Q: The target is a ketosteroid isomerase-related protein from Haloferax larsenii, and the binder is a 64-residue minibinder.

Target sequence: MQQSDPNVTQQVTALRRRRILPIRTRTPAVHPDATYLARLYYTALDDHGYDTLQELLCPTFVHDREDMTLDGRDEFVSFMRDGRPQTETTHVIDQYIQSKHGDEIVVRGHLEDSSGDELFVFLDRFRAREGKLVELKTFTRTPN

Starting binder: MKKYKIKIVTDDPEFKDFLASLFSMFSDNVEVDGNKIYFEASEPDVEKLKSILKDFFPAFIEEE

Computed backbone of the complex, before any changes:
């Protein structure tokens, strides 16, 4: 507890503000970047390419959603094959931002049904390691 | 580069963790203090972030 010194006040502020370090600033890996992997991920879902989807994901892949978590590649792929309310879909990337070293991407997009009607807007954060997706965090909102 | 502050309206730890991660993608100086996140960014980057986040989270981005 640092309470009695002007420098202590500045140090206490620094201690209360946890510094979030940027994701590693090393040289780019030779593996596909997170943007490439995310685009292939959406294509695989829309094309029902579940073998491709399995190859994209590490065994411990986690999909974290607002209301549930799919823990592990096998659970995730099984859900995408058999558990989705609709599989005739198009994922459209509207905007994205990639990390400095290409190992993360945040995508804002929307999902269309087979008629081209918007089902929902999504915000996806992908994390990649060694050429595979390791984590996806998703938020969704209904249109309008 | 300017300094910005995001004030989170709710105390949702998933929202806070997500935003801190997002801003660390392009800023080396991201700090978290309670329900506030401080970062440095260009004005075009801040406008992109506002567009990406629109309607998802109850938060305000203000120039510090």
């Amino acid at each position: 507890m640092q309470q009695s010194d002007p420098n202590v006040t500045q140090q206490v502020t620094a201690l209360r503000r946890r510094r979030i370090l940027p994701i590693r600033t090393r040289t780019p890996a030779v593996h596909p970047d997170a943007t490439y992997l995310a685009r292939l991920y959406y294509t695989a879902l829309d094309d029902h390419g579940y073998d491709t989807l399995q190859e994209l994901l590490c065994p411990t892949f986690v999909h974290d959603r607002e209301d549930m978590t799919l823990d592990g590649r096998d659970e995730f792929v099984s859900f995408m094959r058999d558990g989705r309310p609709q599989t005739e879909t198009t994922h459209v990337i509207d905007q994205y931002i990639q990390s400095k070293h290409g190992d993360e991407i945040v995508v804002r997009g929307h999902l269309e049904d087979s008629s081209g009607d918007e089902l929902f807007v999504f915000l996806d954060r992908f994390r990649a390691r060694e050429g595979k997706l390791v984590e996806l965090k998703t938020f969704t909102r209904t249109p309008n | 580069m300017k300094k910005y502050k995001i004030k989170i309206v709710t105390d949702d730890p998933e929202f806070k963790d997500f935003l801190a991660s997002l801003f660390s993608m392009f800023s080396d100086n991201v700090e978290v203090d309670g329900n506030k996140i401080y970062f440095e960014a260009s004005e075009p980057d801040v406008e992109k972030l506002k567009s990406i986040l629109k309607d998802f989270f109850p938060a305000f981005i203000e120039e510090e």

Where do they meet?

A: Mainly on the target's strands, where hydrophobic Ile97, Val106, Leu123 and Phe139 lie among charged residues such as Arg108, Arg125 and Lys137. The binder covers this surface with two helices and a loop. All structures and changes in binding here are predictions, not measurements.

Q: Each trial mutates the baseline, the best binder so far. What does aspartate 33 to methionine do?

A: It is predicted to be harmless, but no improvement, so it is not kept. Neither side chain at this position in the second strand makes lasting contact with the target.

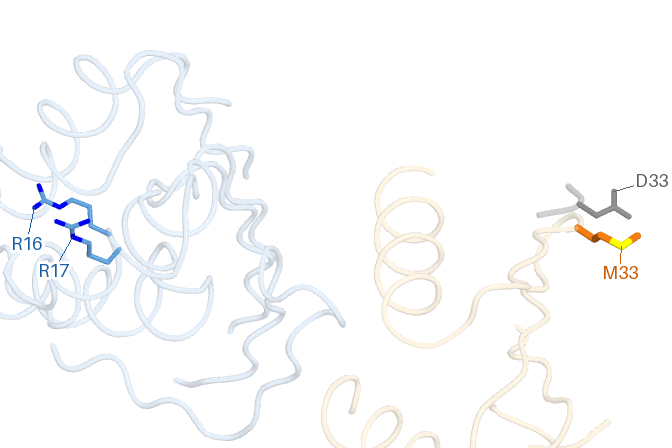
Aspartate 33 to methionine, with the old side chain gray, the new one orange, and target Arg16 and Arg17 blue. These views use one predicted model apiece and draw its polar contacts as dashes; only those that persist from model to model count as bonds in the text.

Q: What about serine 24 to glutamate with serine 51 to glutamate?

A: The pair ranks about level, and the baseline stands. Position 24, in the first helix, has no stable target partner either way. In the second helix, Glu51 preserves serine's hydrogen bond to target Gln95 and adds a backbone bond to Arg108, while binder Lys48 loses its bond to the backbone of target Tyr96.

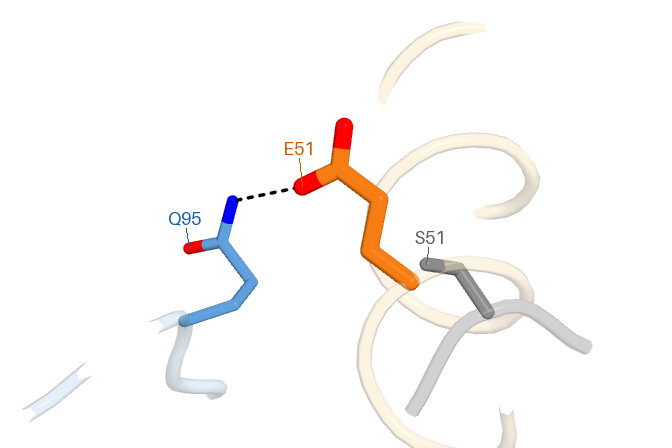
Serine 51 to glutamate, beside target Gln95.

Q: And isoleucine 52 to asparagine, in the second helix?

A: This is expected to be a far weaker binder. Asn52 still lies against target Ile97 and keeps the backbone hydrogen bond to Arg108, though binder Lys48 again loses its bond. The likely cost is placing a polar amide against a hydrophobic surface that cannot replace its bonds to water.

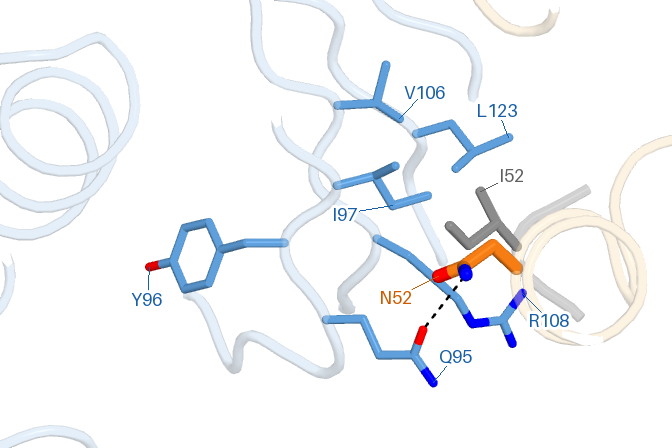
Isoleucine 52 to asparagine, with target residues including Ile97, Val106 and Arg108.

Q: How does serine 27 to tyrosine fare?

A: It ranks about the same and is not adopted. This loop position has no persistent target contact, even with the larger ring.

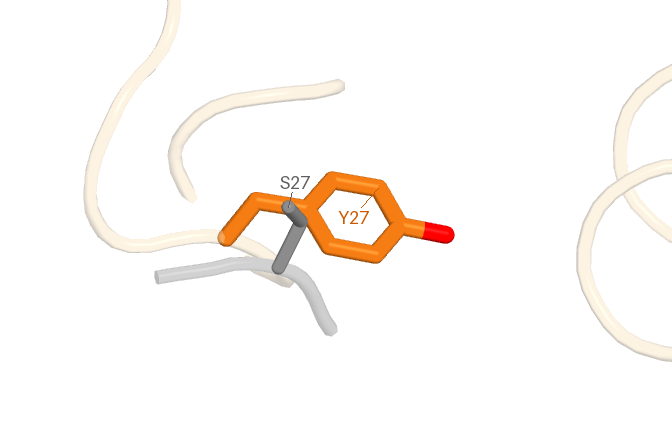
Serine 27 to tyrosine, with no target residue near enough to draw.

Q: Phenylalanine 15 to leucine, in the first helix?

A: It is predicted to be helpful, and Leu15 joins the baseline. Neither residue steadily touches the target, but the binder shifts its pose and its Phe56 gains contact with target Arg108. The benefit may therefore be indirect, through how the binder sits.

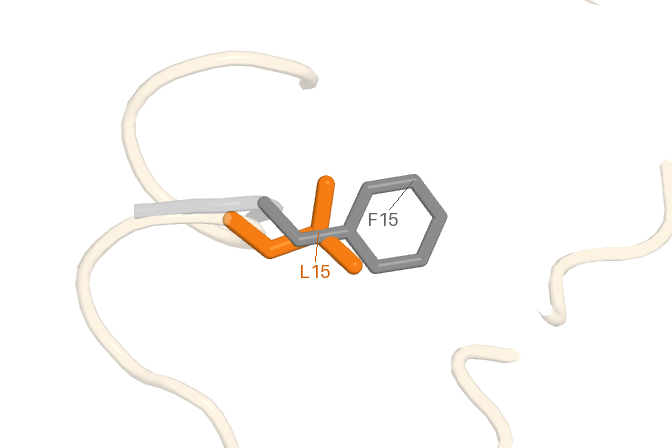
Phenylalanine 15 to leucine, with no target residue within drawing range.

Q: What happens with phenylalanine 18 to valine, in the same helix?

A: It ranks lower, so Phe18 stays. The ring rests on target Leu123, Arg125, Lys137 and Phe139. Valine no longer reaches Leu123, and binder Phe57 comes away from target Leu123 and Phe139. On this baseline, the smaller side chain seems to loosen the surrounding packing.

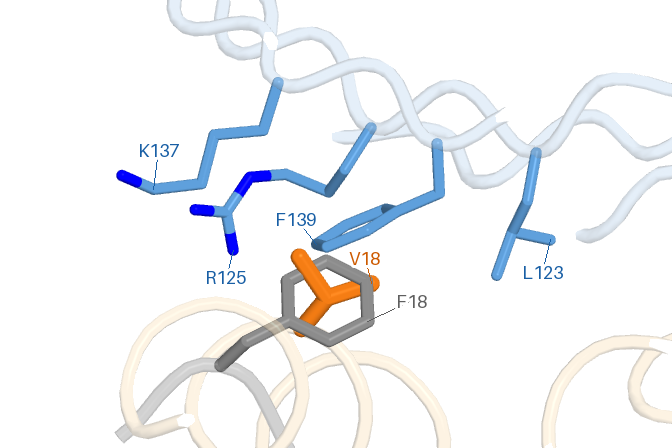
Phenylalanine 18 to valine, facing target Leu123, Arg125, Lys137 and Phe139.

Q: And phenylalanine 56 to leucine, in the loop after the second helix?

A: A weaker binder is expected. Phe56 nestles among target Arg108, Val121, Phe122, Leu123, Phe139, Thr140 and Arg141, with a backbone hydrogen bond to Arg141. Leucine retains only Arg108, Val121 and Leu123, suggesting that hydrophobicity cannot substitute for the ring's breadth.

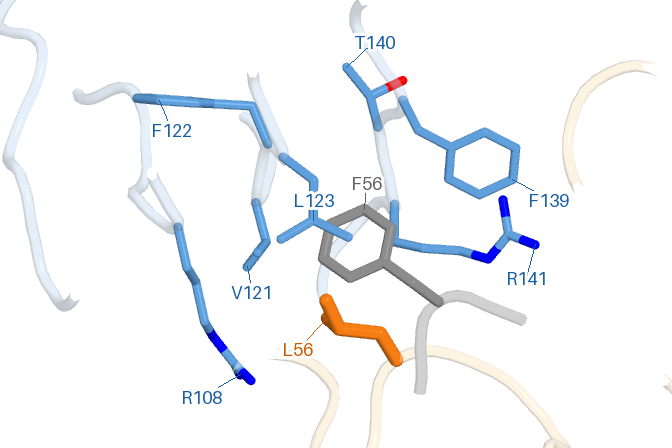
Phenylalanine 56 to leucine, among target residues including Val121, Leu123, Phe139 and Arg141.

Q: What of leucine 53 to arginine, in the second helix?

A: It ranks far lower. Leu53 touches target Leu123, whereas the arginine variant cannot be placed reliably on the target. A positive charge probably suits this hydrophobic spot poorly, particularly near target Arg108.

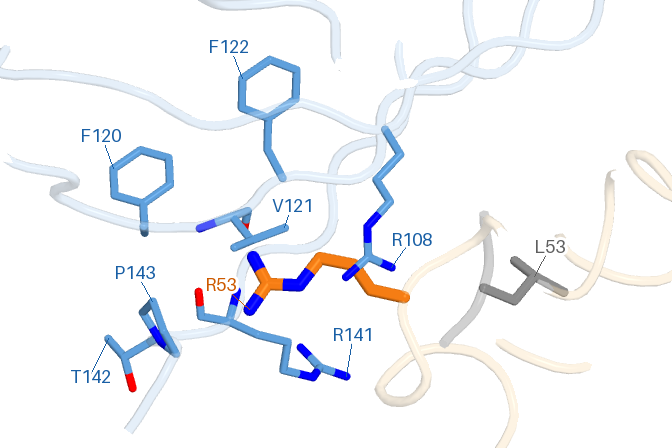
Leucine 53 to arginine, overlaid on the earlier pose near target residues including Arg108, Val121 and Arg141.

Q: Glutamate 14 to aspartate, in the first helix?

A: That is predicted to be harmless, leaving the baseline unchanged. Both acids form a salt bridge with target Lys137 and sit near the like charge of Asp64, so the shorter one appears to do the same job.

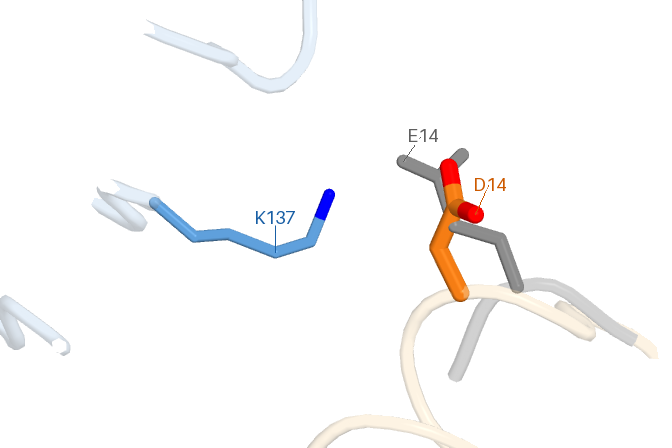
Glutamate 14 to aspartate, beside target Lys137.

Q: How about leucine 53 to tryptophan?

A: The mutation is predicted to be harmful. Trp53 gives up the contact with target Leu123 and only grazes Arg108. Although largely hydrophobic, its bulky rings apparently do not fit where leucine does.

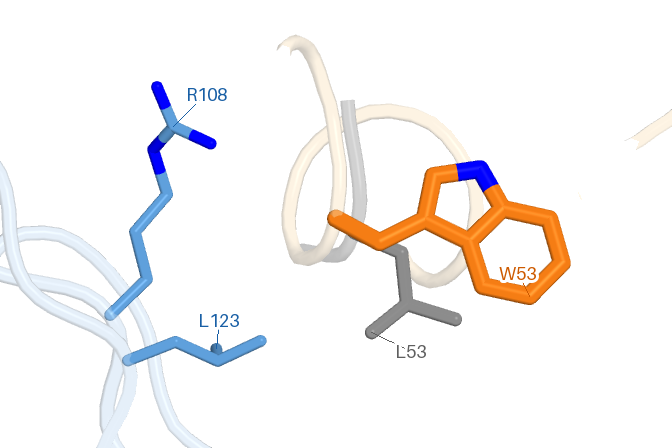
Leucine 53 to tryptophan, with target Arg108 and Leu123.

Q: What about isoleucine 52 to tyrosine with lysine 54 to glutamate?

A: Together they rank far lower. Tyr52 keeps isoleucine's contacts, extends to target Val106 and Leu123, and hydrogen bonds to the Val106 backbone. But the pose moves, and binder loop position 54 loses its backbone bond to target Arg108. Either mutation could be responsible; extra contacts at one position do not guarantee a better design.

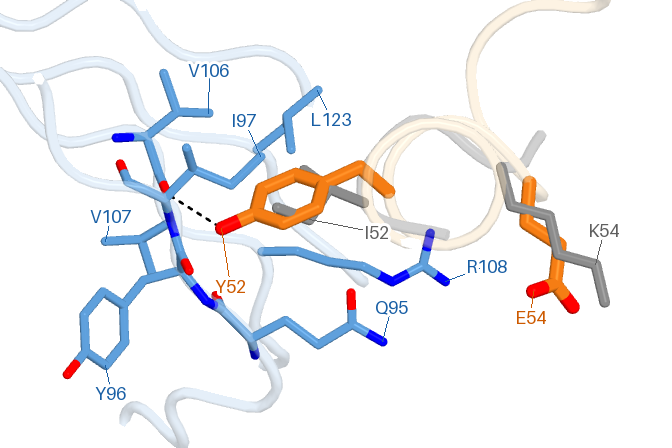
Isoleucine 52 to tyrosine and lysine 54 to glutamate, near target residues including Ile97, Val106 and Arg108.

Q: And leucine 53 to lysine?

A: It is expected to be a much weaker binder. As with arginine, no dependable pose emerges, which supports the inference that a positive charge is a poor replacement for leucine against target Leu123.

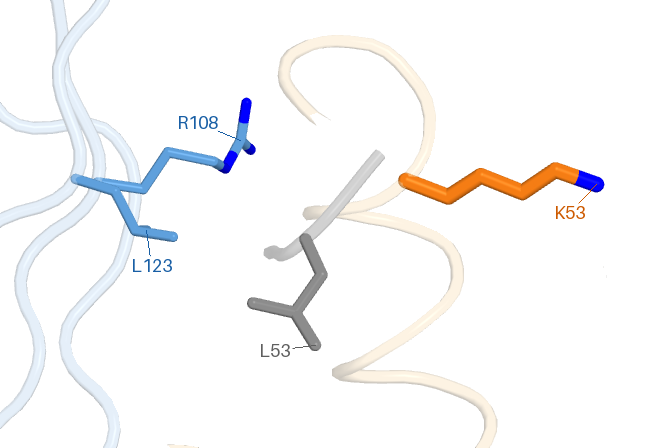
Leucine 53 to lysine, with target Arg108 and Leu123.

Q: What does phenylalanine 18 to isoleucine do alongside lysine 48 to isoleucine?

A: The combination ranks lower and is dropped. Ile18 holds target Leu123, Arg125 and Phe139 but loses Lys137. In the second helix, Ile48 trades target Ile97 for Gln95 and lacks lysine's hydrogen bond to the Tyr96 backbone. Binder Phe57 also loses its packing. The trial cannot separate the two mutations' effects.

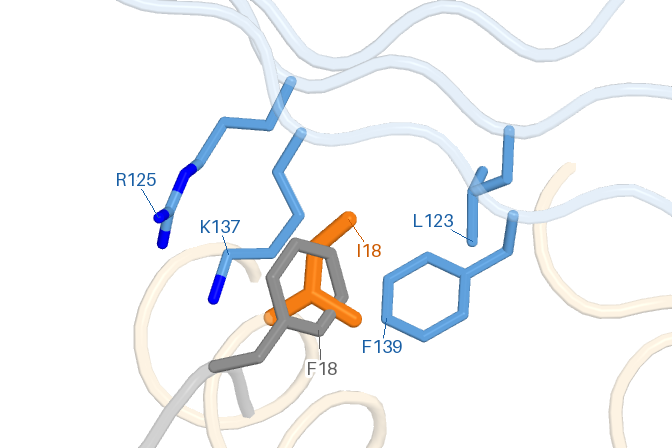
Phenylalanine 18 to isoleucine, facing target Leu123, Arg125, Lys137 and Phe139.

Q: Phenylalanine 26 to isoleucine, at the end of the first helix?

A: This is expected to be a stronger binder, so the baseline now carries Leu15 and Ile26. Isoleucine only brushes target Ile97, where the ring rested. However, binder Met25 now reaches that residue, binder Phe18 meets target Val106, and binder Asp28 forms a salt bridge with target Lys100. Less bulk may let these residues settle closer.

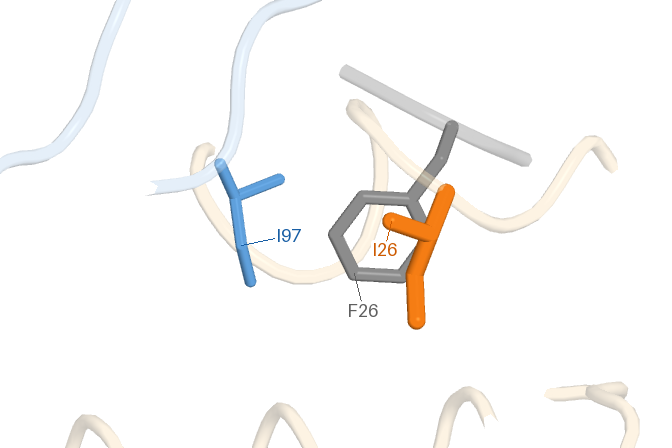
Phenylalanine 26 to isoleucine, beside target Ile97.

Q: From that baseline, what does phenylalanine 56 to serine do?

A: It is predicted to be very harmful. Serine hydrogen bonds to target Arg108 but forfeits all the ring's packing, and binder Lys54 loses its backbone bond to that arginine. A small polar group apparently cannot compensate for so much lost surface.

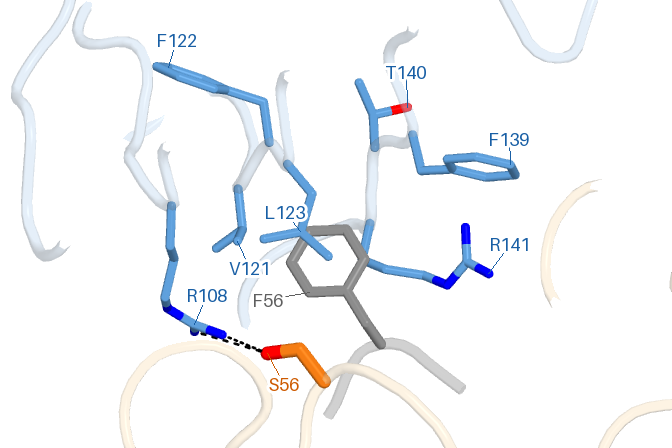
Phenylalanine 56 to serine, among target residues including Arg108, Leu123 and Phe139.

Q: And phenylalanine 56 to leucine on this baseline?

A: It again ranks lower. Leucine touches target Arg141 this time, along with Arg108, Val121 and Leu123, but still misses Phe122, Phe139 and Thr140 and lacks the backbone hydrogen bond.

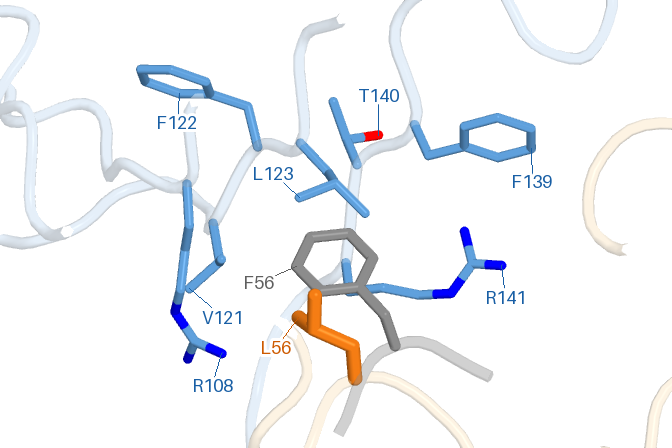
Phenylalanine 56 to leucine, with target residues including Arg108, Val121, Leu123 and Arg141.

Q: Phenylalanine 56 to valine?

A: Another weaker binder is expected, so Phe56 remains. Of the ring's target partners, valine keeps just Arg141. Both valine and leucine cost less than serine, suggesting that hydrophobic character helps here and the full ring helps more.

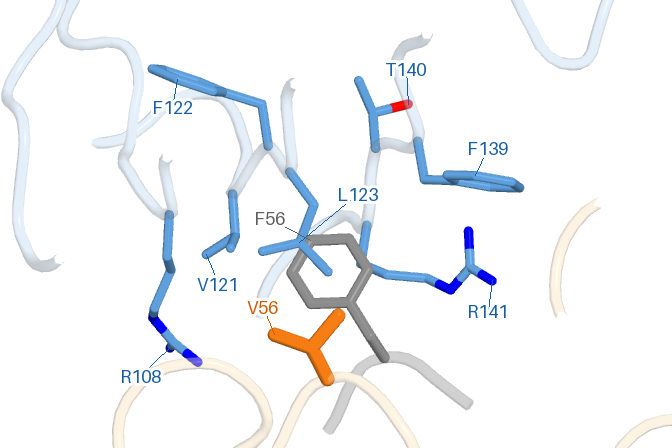
Phenylalanine 56 to valine, with target residues including Val121, Phe139 and Arg141.

Q: What about phenylalanine 18 to valine with proline 58 to glutamate?

A: The pair ranks higher and enters the baseline. Val18 keeps target Val106 and Phe139 while releasing Leu123 and Arg125, and binder Glu14 and Leu15 now meet Phe139 too. Loop position 58 has no lasting target contact before or after, and binder Ser51 and Ile52 lose hydrogen bonds, so the contacts do not clearly explain the gain. Valine alone ranks lower on the earlier baseline; the difference could come from Glu58, Ile26 or their combination with Val18.

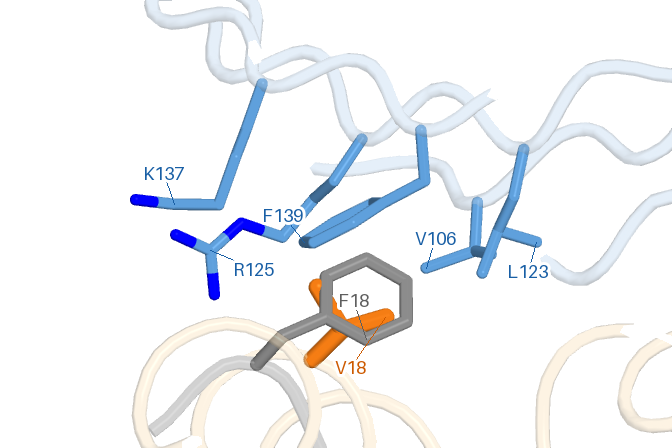
Phenylalanine 18 to valine, facing target Val106, Leu123, Arg125, Lys137 and Phe139.

Q: Which design is best overall?

A: That one, combining phenylalanine 15 to leucine, phenylalanine 18 to valine, phenylalanine 26 to isoleucine and proline 58 to glutamate. It ranks far higher than the start, and its interface is predicted with confidence.

Final binder: MKKYKIKIVTDDPELKDVLASLFSMISDNVEVDGNKIYFEASEPDVEKLKSILKDFFEAFIEEE

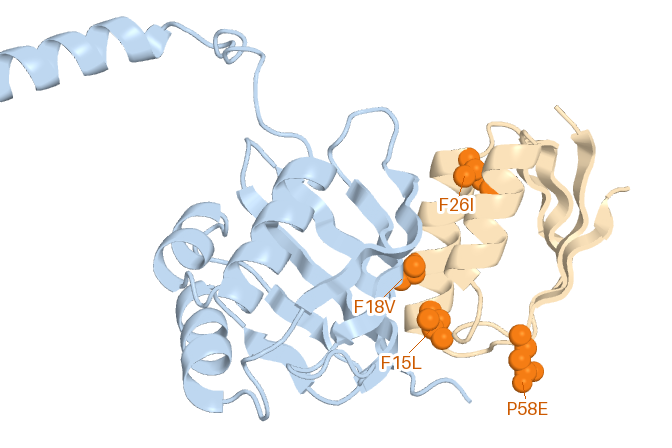
The final complex, with the target pale blue, the binder pale orange and the mutated side chains as orange spheres.

Q: So what does this target want from a binder?

A: The predictions favor well-fitted hydrophobic side chains across its strands. The clearest preferences are the binder's Phe56 ring against target Val121, Leu123 and Phe139, its Ile52 against target Ile97, and leucine at binder position 53. Along the first helix, Leu15, Val18, Leu22, Met25 and Ile26 cover the target from Phe139 to Ile97. Aliphatic residues are favored over phenylalanine at 15 and 26, while Val18 is supported only alongside Ile26 and Glu58.

Around that core, the final model pairs binder acids with target bases: Glu14 with Lys137, Asp17 with Arg125, Asp28 with Lys100 and Asp55 with Arg108. Of these, only position 14 is varied, and either acid serves.

The predictions disfavor smaller side chains at binder position 56, especially serine, as well as positive charge or tryptophan at 53, asparagine at 52, and Tyr52 combined with Glu54.